# Fitting an antibody Fv to the helical face of a STAS domain

This site posed a problem of mixed chemistry. On a STAS domain-containing protein from Rheinheimera, helices presented aromatic and aliphatic side chains among charges of both signs, with polar loops alongside. A binder had to cover the hydrophobic surface while accommodating polar groups that are costly to take out of water.

Target sequence: MSVQITPKADFLVVEFGHDLTIFTVRDCYEALKKLTSMTMEKVILDLSAVNDFDSSGVQLVLWVMQHHKDKNFTLTHSENPAVSRVFQLYSLDFTSDAAAI

Starting Fv: VH: EVQLQESGPSLVKPSQTLSLTCSVTGDSVKLGDWSWIRKFPGNKLEYMGYIDFLEDKYYHPSLKSRISITRDTSKNQYYLQLNSVTTEDTATYYCASYPGSVWGAGTTVTVSS VL: DIVLTQSPATLSVTPGDSVSLSCRASQSVDDELHWYQQKSHESPRLLIKYASRSLSGIPSRFSGSGSGTDFTLSINSVETEDFGMYFCQQVEEDPETFGGGTKLEIK

Predicted starting complex, target first:
């Protein structure tokens, strides 16, 4: 699967699959629209399994944050080289909150 | 704070194309899903359609043959075109973030000879 | 298209009254129903999303309930700024549709 949302006691975990690219972002978009119906404020975006990550994947991550302003997003495992190289190209810095929960 | 503002003509002649612009501040048009909604005389609302962040377009079936929603991310704007208007297209037109979280102030368009 | 029927069409009340506005769907929309307020000369304002979820910045006197086909917006102790139009919207199925509205007016 391109993405899985797993509720925990007081937060949601969004696990991305191996590919977060132009070929998978439509599926991710449709799944992540469901966050709007969920009441938990804390959301963890888990990018640790992502192996292929392109500009469409970056757009999706940014879209989900802009679309769900009532949520507090934290990225985990952003030290993944496949992910960090792409974030660096876009001048995005998530290192200060990479392990926050 | 996210703000949306419609602009365009207030009067359009029948058979012409209605063109409206929505200017967005506080959010990125590139990263959002953006709607056009209109309110007819008599307080009837119609959801005209939206454009998603992947640029796919979703139009009301009754408008599909004559509506176009597009965007220009460099200007942080998105647009409505409605072709072949009639007096029945007289309404207040709103831009809004999909599905209706933030609305513009609205612009009243009259279609008349 | 899913038809949303709002009732009553007009509701005349005195400030301080508590009221309920009805929205009924022609088929189930689960919880994918939103409520909007529109005052005279203003744009619509989202009050309640997903039938019952409150929003920051919306007074707590507004609440929503229901699922499936029957939905209610409740206003506990109406204030003078609450008079205007109220619309429900379903987003379960394209095309998204609105109800015909309920006008809340001073008695």

Binder residues carry the prefix HC (heavy chain) or LC (light chain), and unprefixed residues belong to the target. Numbering is sequential along each chain and follows no antibody scheme. All structures and binding outcomes were predicted by computer, and none was measured. Each trial was built on and compared with the reference, the best design up to that point.

In the starting model, HC F53 lay against Y29, Q59, L60 and W63, and HC D33 hydrogen-bonded to Y29 and W63. Salt bridges linked HC D52 and HC D56 to R26, HC D27 to K69, and LC K49 and LC R53 to D70.

## Trial 1: HC D52E, HC D56E, HC S101Y

Predicted binding was stronger with HC D52E, HC D56E and HC S101Y. The longer HC E52 kept the R26 salt bridge and reached Y29, though it also approached the like charge of E30. HC E56 gave up its bridge to R26, and HC Y58 lost its hydrogen bond there. HC Y101 grazed T36 and H67, where serine had made no lasting contact.

Elsewhere, HC L54 gained packing on Y29 and HC V2 on K69, so added packing may have outweighed the polar losses. All three mutations entered the reference.

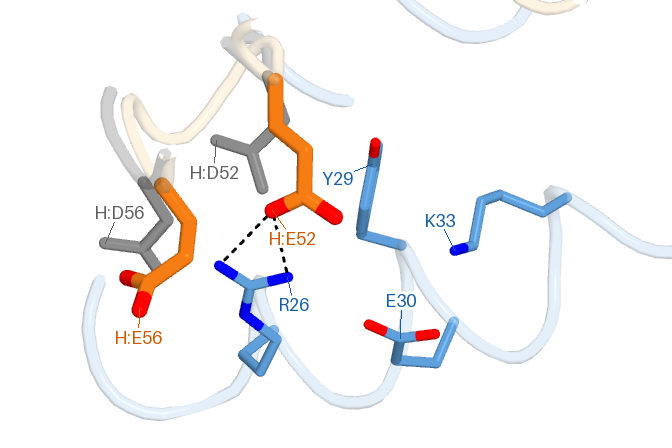
HC D52E and HC D56E beside target R26, Y29, E30 and K33, with old side chains in gray, new ones in orange and target residues in blue. Only one of the repeated predictions is pictured each time, with dashes for its possible hydrogen bonds; the text goes by what most predictions agree on, which may be fewer bonds.

## Trial 2: HC L31K, HC Y101N

Computed binding went down sharply with HC L31K and HC Y101N. The leucine had rested on Q59 and L62, while the lysine lay along L62 and Q66, plausibly putting a charge where it was hard to solvate. HC N101 lost the tyrosine's faint contacts, and HC L54 came away from R26 and Y29.

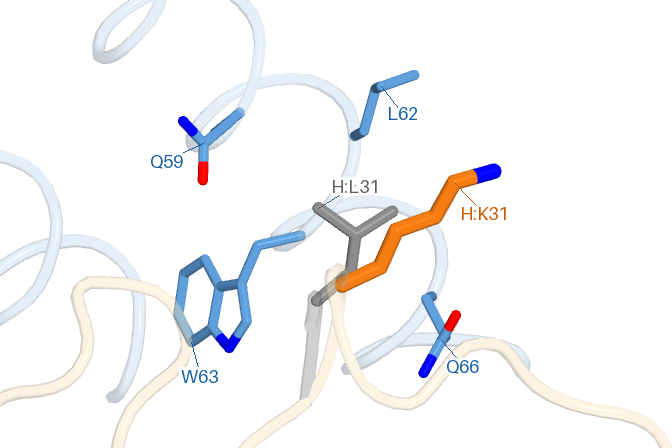
HC L31K with target Q59, L62, W63 and Q66.

## Trial 3: HC G32R, HC E52L

The pair HC G32R and HC E52L made a far poorer predicted binder. The Fv could not be placed reliably, so only the old contacts offered clues. HC G32 had sat close to W63 and Q66, perhaps leaving no room for arginine, and leucine could not replace the salt bridge from HC E52 to R26.

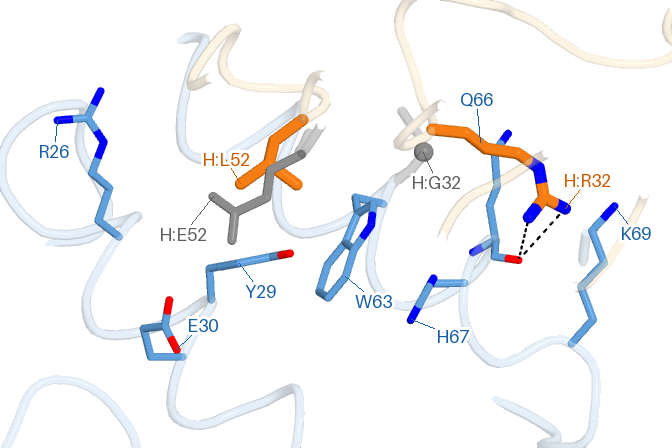
HC E52L and HC G32R with target residues including R26, Y29, W63 and Q66.

## Trial 4: HC L31E, HC E52D

HC L31E with the reversion HC E52D underperformed in silico. HC E31 held L62 but lost Q59, which HC K30 picked up. HC D52 still bridged to R26, but neither it nor HC L54 packed against Y29 any longer. Both charges had now accompanied a loss at HC position 31, suggesting that L62 suited a nonpolar neighbor.

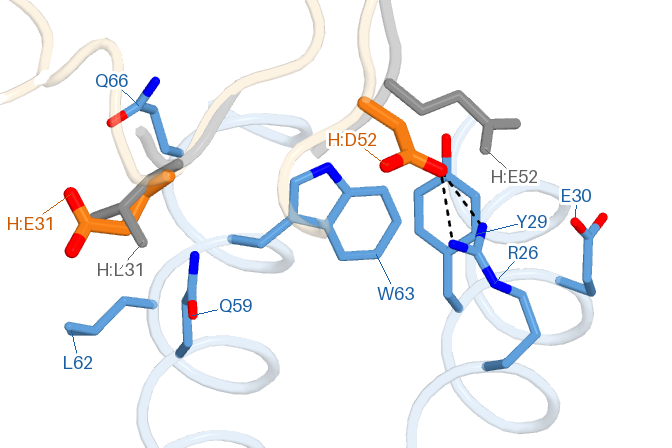
HC L31E and HC E52D with target residues including R26, Y29, Q59 and L62.

## Trial 5: HC S28D, LC R53Q

Together, HC S28D and LC R53Q were predicted to strengthen binding. HC D28 made the same backbone hydrogen bond to Q66 as the serine had. LC R53 had by now retained only its packing on T39, and glutamine kept this while adding a hydrogen bond to the S37 backbone. HC D33 also gained contact with H67. A neutral amide may have fitted this loop better, although its effect was not isolated. Both mutations were carried forward.

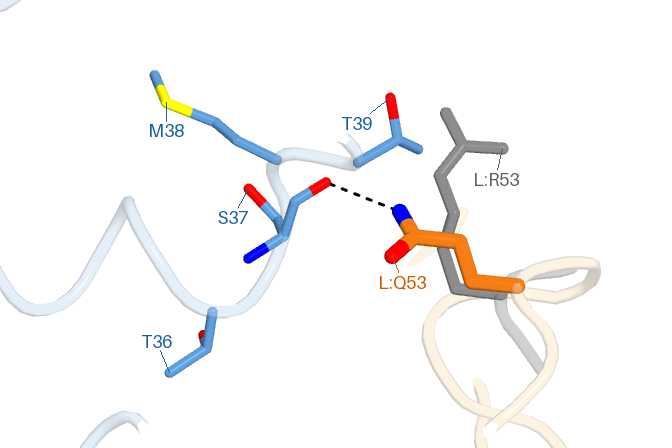
LC R53Q beside target T36, S37, M38 and T39.

## Trial 6: HC P99N, LC E92K

HC P99N and LC E92K left computed binding essentially unchanged. Proline had only brushed T36 and H67, and asparagine settled against H67. LC position 92 made no persistent contact with either charge. The extra packing brought no evident benefit, and neither mutation was kept.

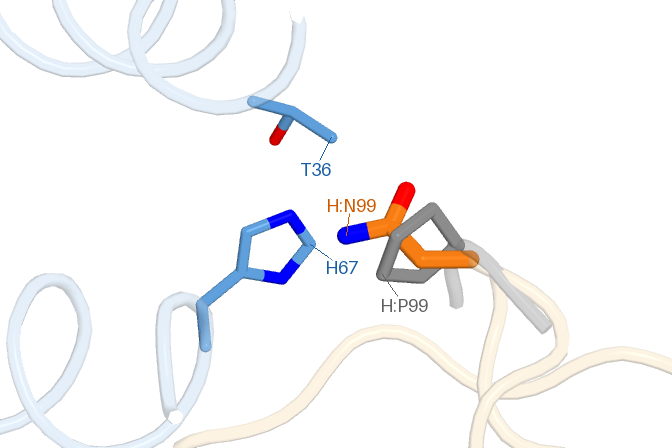
HC P99N near target T36 and H67.

## Trial 7: HC G32A, HC L54F, LC Y50A

Predicted binding was much weaker with HC G32A, HC L54F and LC Y50A. HC A32 skimmed W63 and Q66, as glycine had. HC F54 kept R26 and Y29 but lost V25, and LC A50 kept S37 but lost both the packing and the hydrogen bond at T36. New hydrogen bonds elsewhere, to Q66, Q59 and Y29, apparently did not compensate.

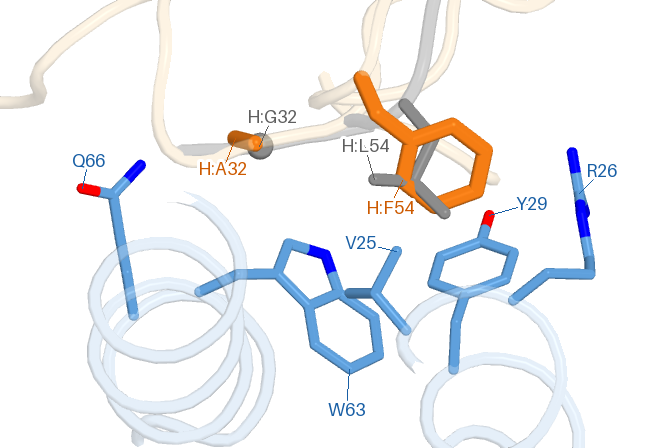
HC L54F and HC G32A with target V25, R26, Y29, W63 and Q66.

## Trial 8: HC D27H, HC L54F

Combining HC D27H with HC L54F sent computed binding steeply down. No dependable model of the complex emerged. Histidine removed the charge that had paired HC D27 with K69, and phenylalanine may have been too bulky for the leucine's place against V25, R26 and Y29.

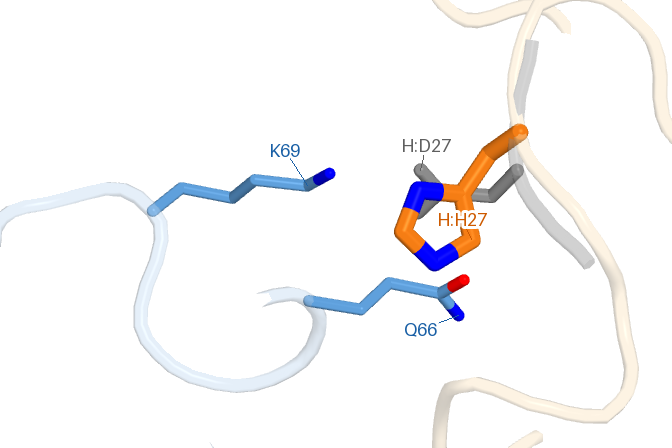
HC D27H, overlaid on the earlier design's pose, with target Q66 and K69.

## Trial 9: HC F53H, HC L54R, HC P99G, HC Y101W

The variant carrying HC F53H, HC L54R, HC P99G and HC Y101W underperformed badly in silico. Its position on the target was uncertain. HC F53 and HC L54 had covered hydrophobic surface from V25 to W63, whereas the two CDR-H3 residues had been marginal. Making that cover polar, with a positive charge beside R26, seemed the likelier cause.

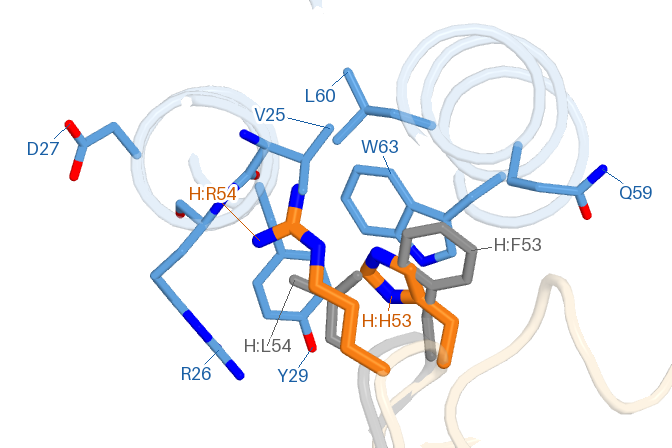
HC L54R and HC F53H, overlaid on the earlier design's pose, with target residues including V25, R26, Y29 and W63.

## Trial 10: HC D27N, HC G32L, LC Y50G

HC D27N, HC G32L and LC Y50G were predicted to weaken binding greatly. HC N27 hydrogen-bonded to Q66 but lacked the K69 salt bridge, and LC G50 scarcely reached T36. HC L32 packed against Q66 and H67, and CDR-H3 gained contacts, yet HC D28 and HC L31 lost backbone hydrogen bonds to Q66. The added bulk may have displaced CDR-H1.

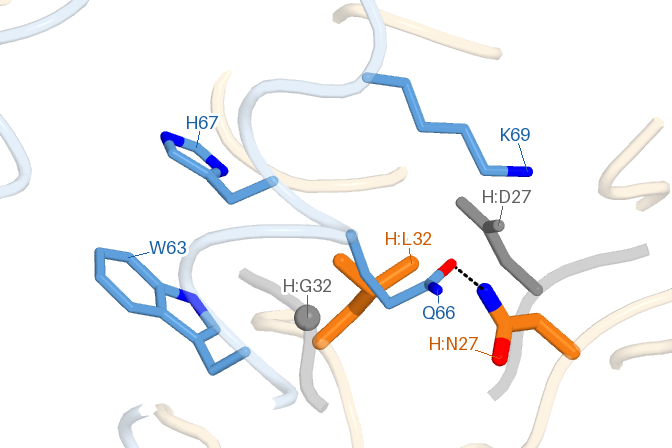
HC G32L and HC D27N with target W63, Q66, H67 and K69.

## Trial 11: HC E52L, HC F53L, HC Y98T, LC Y50M

A much poorer predicted binder resulted from HC E52L, HC F53L, HC Y98T and LC Y50M. The model gave no trustworthy arrangement to inspect. In the reference, HC E52 bridged to both R26 and K33, and HC F53 lay against the aromatic Y29 and W63. Removing the acid and the ring probably mattered more than losing the light H67 contact of HC Y98 or the T36 hydrogen bond of LC Y50.

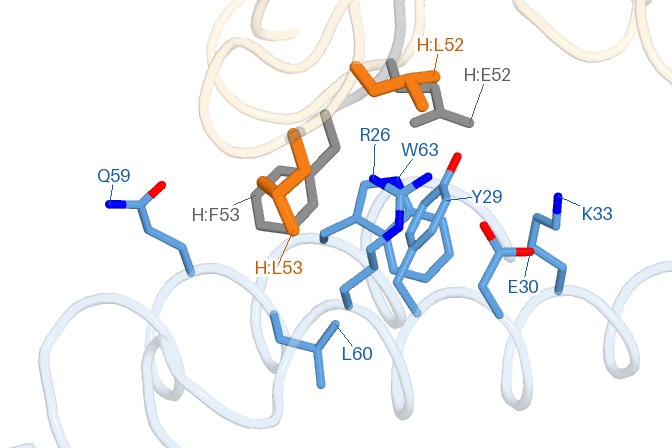
HC F53L and HC E52L with target residues including R26, Y29, K33 and W63.

## Trial 12: HC D28Y, LC Y50W

With HC D28Y and LC Y50W, predicted binding held about level. HC Y28 preserved the backbone bond to Q66 and reached target A98, while LC W50 kept the tyrosine's contacts and added a hydrogen bond to the T36 backbone. LC K49 lost its own bond to that backbone, and HC D33 left H67, so gains and losses may have cancelled. The reference stood.

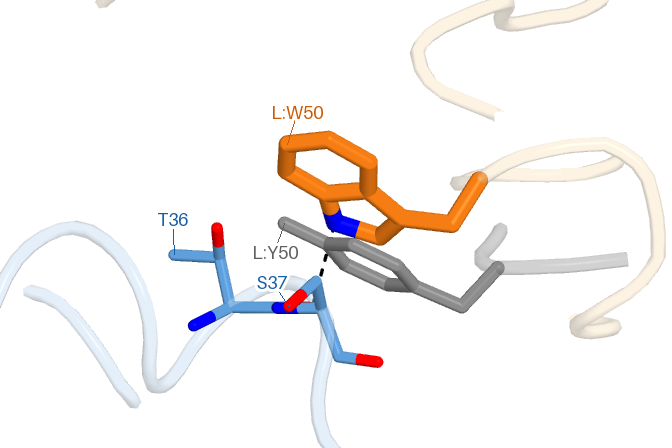
LC Y50W beside target T36 and S37.

## Trial 13: HC K30M, HC E52D, HC Y101D

HC K30M, HC E52D and HC Y101D roughly matched the reference in silico and were not retained. HC M30 formed a backbone hydrogen bond to Q59, which lysine had only grazed. HC D52 kept R26 and Y29 but lost K33, and HC Y58 regained its bond to R26. HC D101 made no stable contact, but the tyrosine had been only loosely engaged. Either acid seemed workable at HC position 52 in this setting.

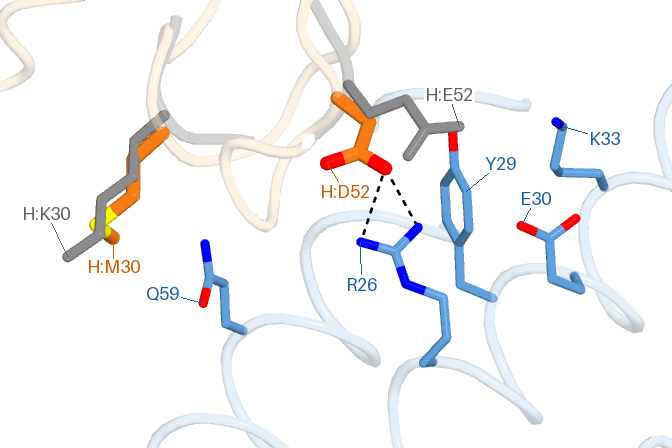
HC E52D and HC K30M with target R26, Y29, E30, K33 and Q59.

## Trial 14: HC D28F, HC L54I, HC Y101F, LC Q53R

Computed binding fell a long way with HC D28F, HC L54I, HC Y101F and LC Q53R. HC F28 and LC R53 reproduced their predecessors' contacts, and HC E56 even gained a bridge to R26. HC I54 lost V25, HC F101 drifted from H67 and D70, and LC K49 lost its T36 bond. The V25 loss echoed trial 7, but these modest changes did not fully explain so large a drop.

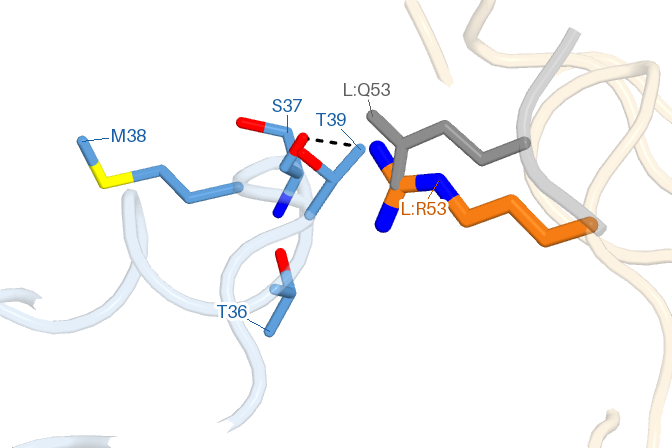
LC Q53R beside target T36, S37, M38 and T39.

## Trial 15: HC D28A, HC Y98V, LC Y50S

HC D28A, HC Y98V and LC Y50S made little difference to predicted binding, and the reference remained. HC A28 kept the Q66 hydrogen bond, as expected for a backbone interaction. HC V98 turned a glancing contact with H67 into a backbone hydrogen bond, while LC S50 held S37 and let go of T36. The LC Y50 ring thus appeared dispensable here, which cast suspicion on the heavy-chain mutations of trials 7 and 10.

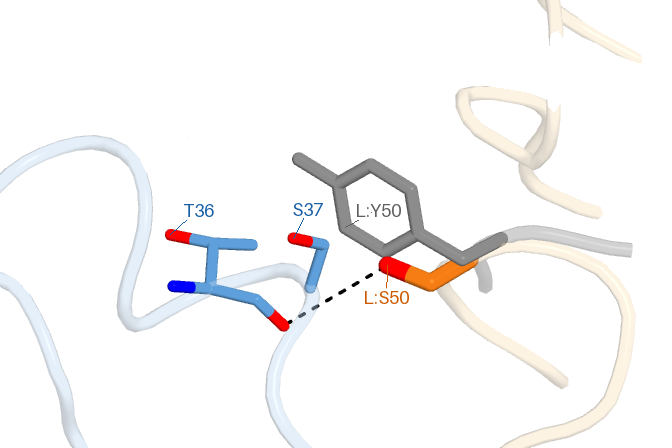
LC Y50S beside target T36 and S37.

## Trial 16: HC F53Y, HC Y98E, HC P99N, LC Y50M

The combination of HC F53Y, HC Y98E, HC P99N and LC Y50M outperformed the reference in silico and replaced it. HC Y53 preserved the ring's packing on Y29, Q59, L60 and W63, and LC M50 covered T36 and S37 without the former hydrogen bond. HC E98 lightly touched K33 as well as H67, HC N99 packed against H67 and bonded to its backbone, and HC Y101 closed onto D70.

A better-seated CDR-H3 was a plausible explanation. Since HC P99N had brought no gain in trial 6, any benefit from it probably depended on the accompanying mutations.

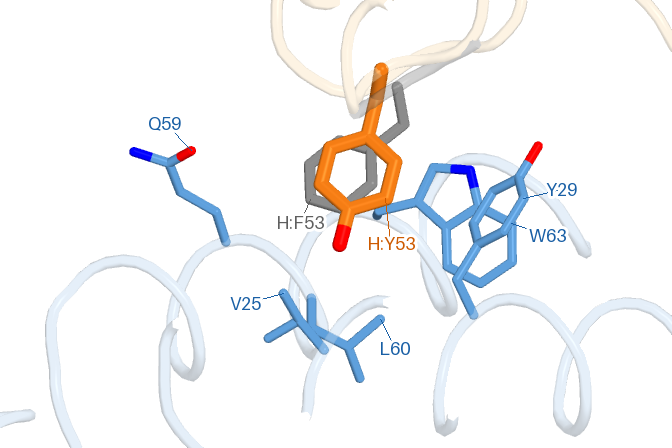
HC F53Y with target V25, Y29, Q59, L60 and W63.

## Trial 17: HC Y101T, LC K49M

Predicted binding was weaker after HC Y101T and LC K49M. In the new reference, HC Y101 lay against K69 and D70 and hydrogen-bonded to D70, and threonine kept none of this. LC M49 merely packed against T36, where lysine had bonded to the T36 backbone and bridged to D70. Relieving the repulsion from K71 apparently did not repay the loss of both partners of D70.

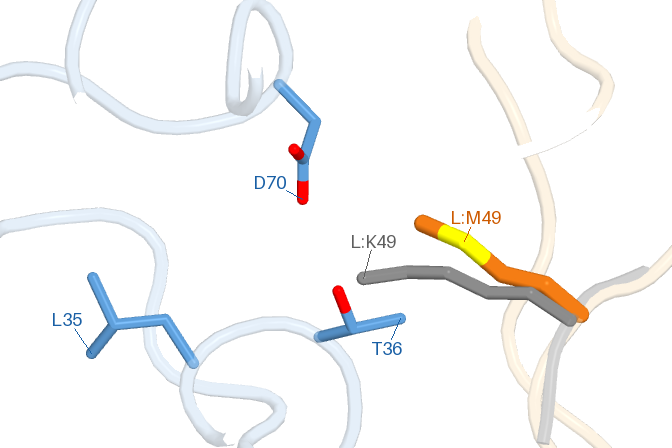
LC K49M with target L35, T36 and D70.

## Trial 18: HC Y101F, LC K49F

HC Y101F with LC K49F gave a poorer predicted binder. HC F101 retained the packing on K69 and D70 but had no hydroxyl for the hydrogen bond. LC F49 rested on T36 without the lysine's polar interactions, and LC Q53 lost its bond to S37. Packing alone seemed insufficient around D70, though the two mutations could not be separated.

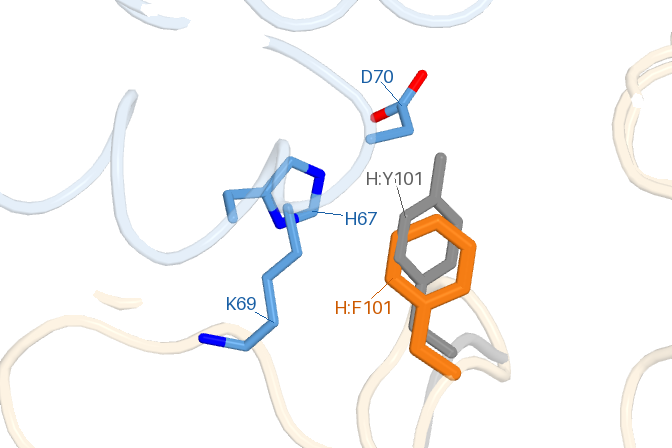
HC Y101F with target H67, K69 and D70.

## The final design and what the target favored

The best design came from trial 16. It carried HC S28D, HC D52E, HC F53Y, HC D56E, HC Y98E, HC P99N, HC S101Y, LC Y50M and LC R53Q. Its predicted binding was far stronger than that of the starting Fv, and its interface was modelled with confidence.

Final Fv: VH: EVQLQESGPSLVKPSQTLSLTCSVTGDDVKLGDWSWIRKFPGNKLEYMGYIEYLEEKYYHPSLKSRISITRDTSKNQYYLQLNSVTTEDTATYYCASENGYVWGAGTTVTVSS VL: DIVLTQSPATLSVTPGDSVSLSCRASQSVDDELHWYQQKSHESPRLLIKMASQSLSGIPSRFSGSGSGTDFTLSINSVETEDFGMYFCQQVEEDPETFGGGTKLEIK

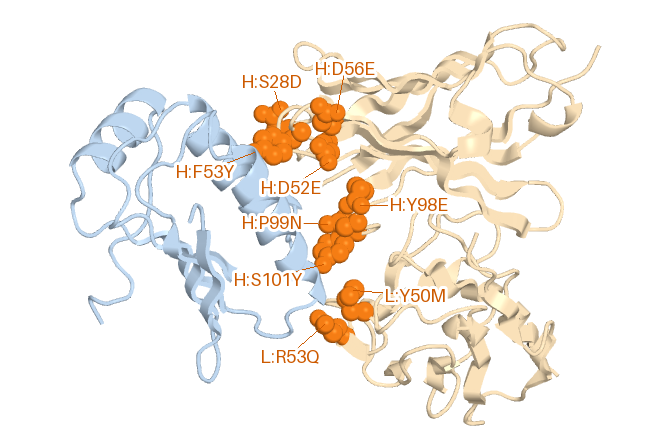
The whole final complex, with the target in pale blue, the binder in pale orange and side chains that differ from the start as orange spheres.

Because mutations always came in groups, the preferences at individual positions remained inferences. On the helices, the predictions favored phenylalanine or tyrosine at HC 53 against Y29 and W63, flanked by leucines at HC 31 and HC 54, with glycine at HC 32. HC D33 hydrogen-bonded to both target rings but was never varied.

Around this center they favored complementary polar groups: an acid at HC 52 for R26, aspartate at HC 27 for K69, and lysine at LC 49 with tyrosine at HC 101 for D70. Amides at HC 99 and LC 53 found backbone partners at H67 and S37. HC 28 and LC 50 tolerated side chains of quite different sizes.

The predictions argued against charging HC 31, enlarging HC 32, replacing HC L54, removing the acids at HC 27 or HC 52, and stripping D70 of its polar partners.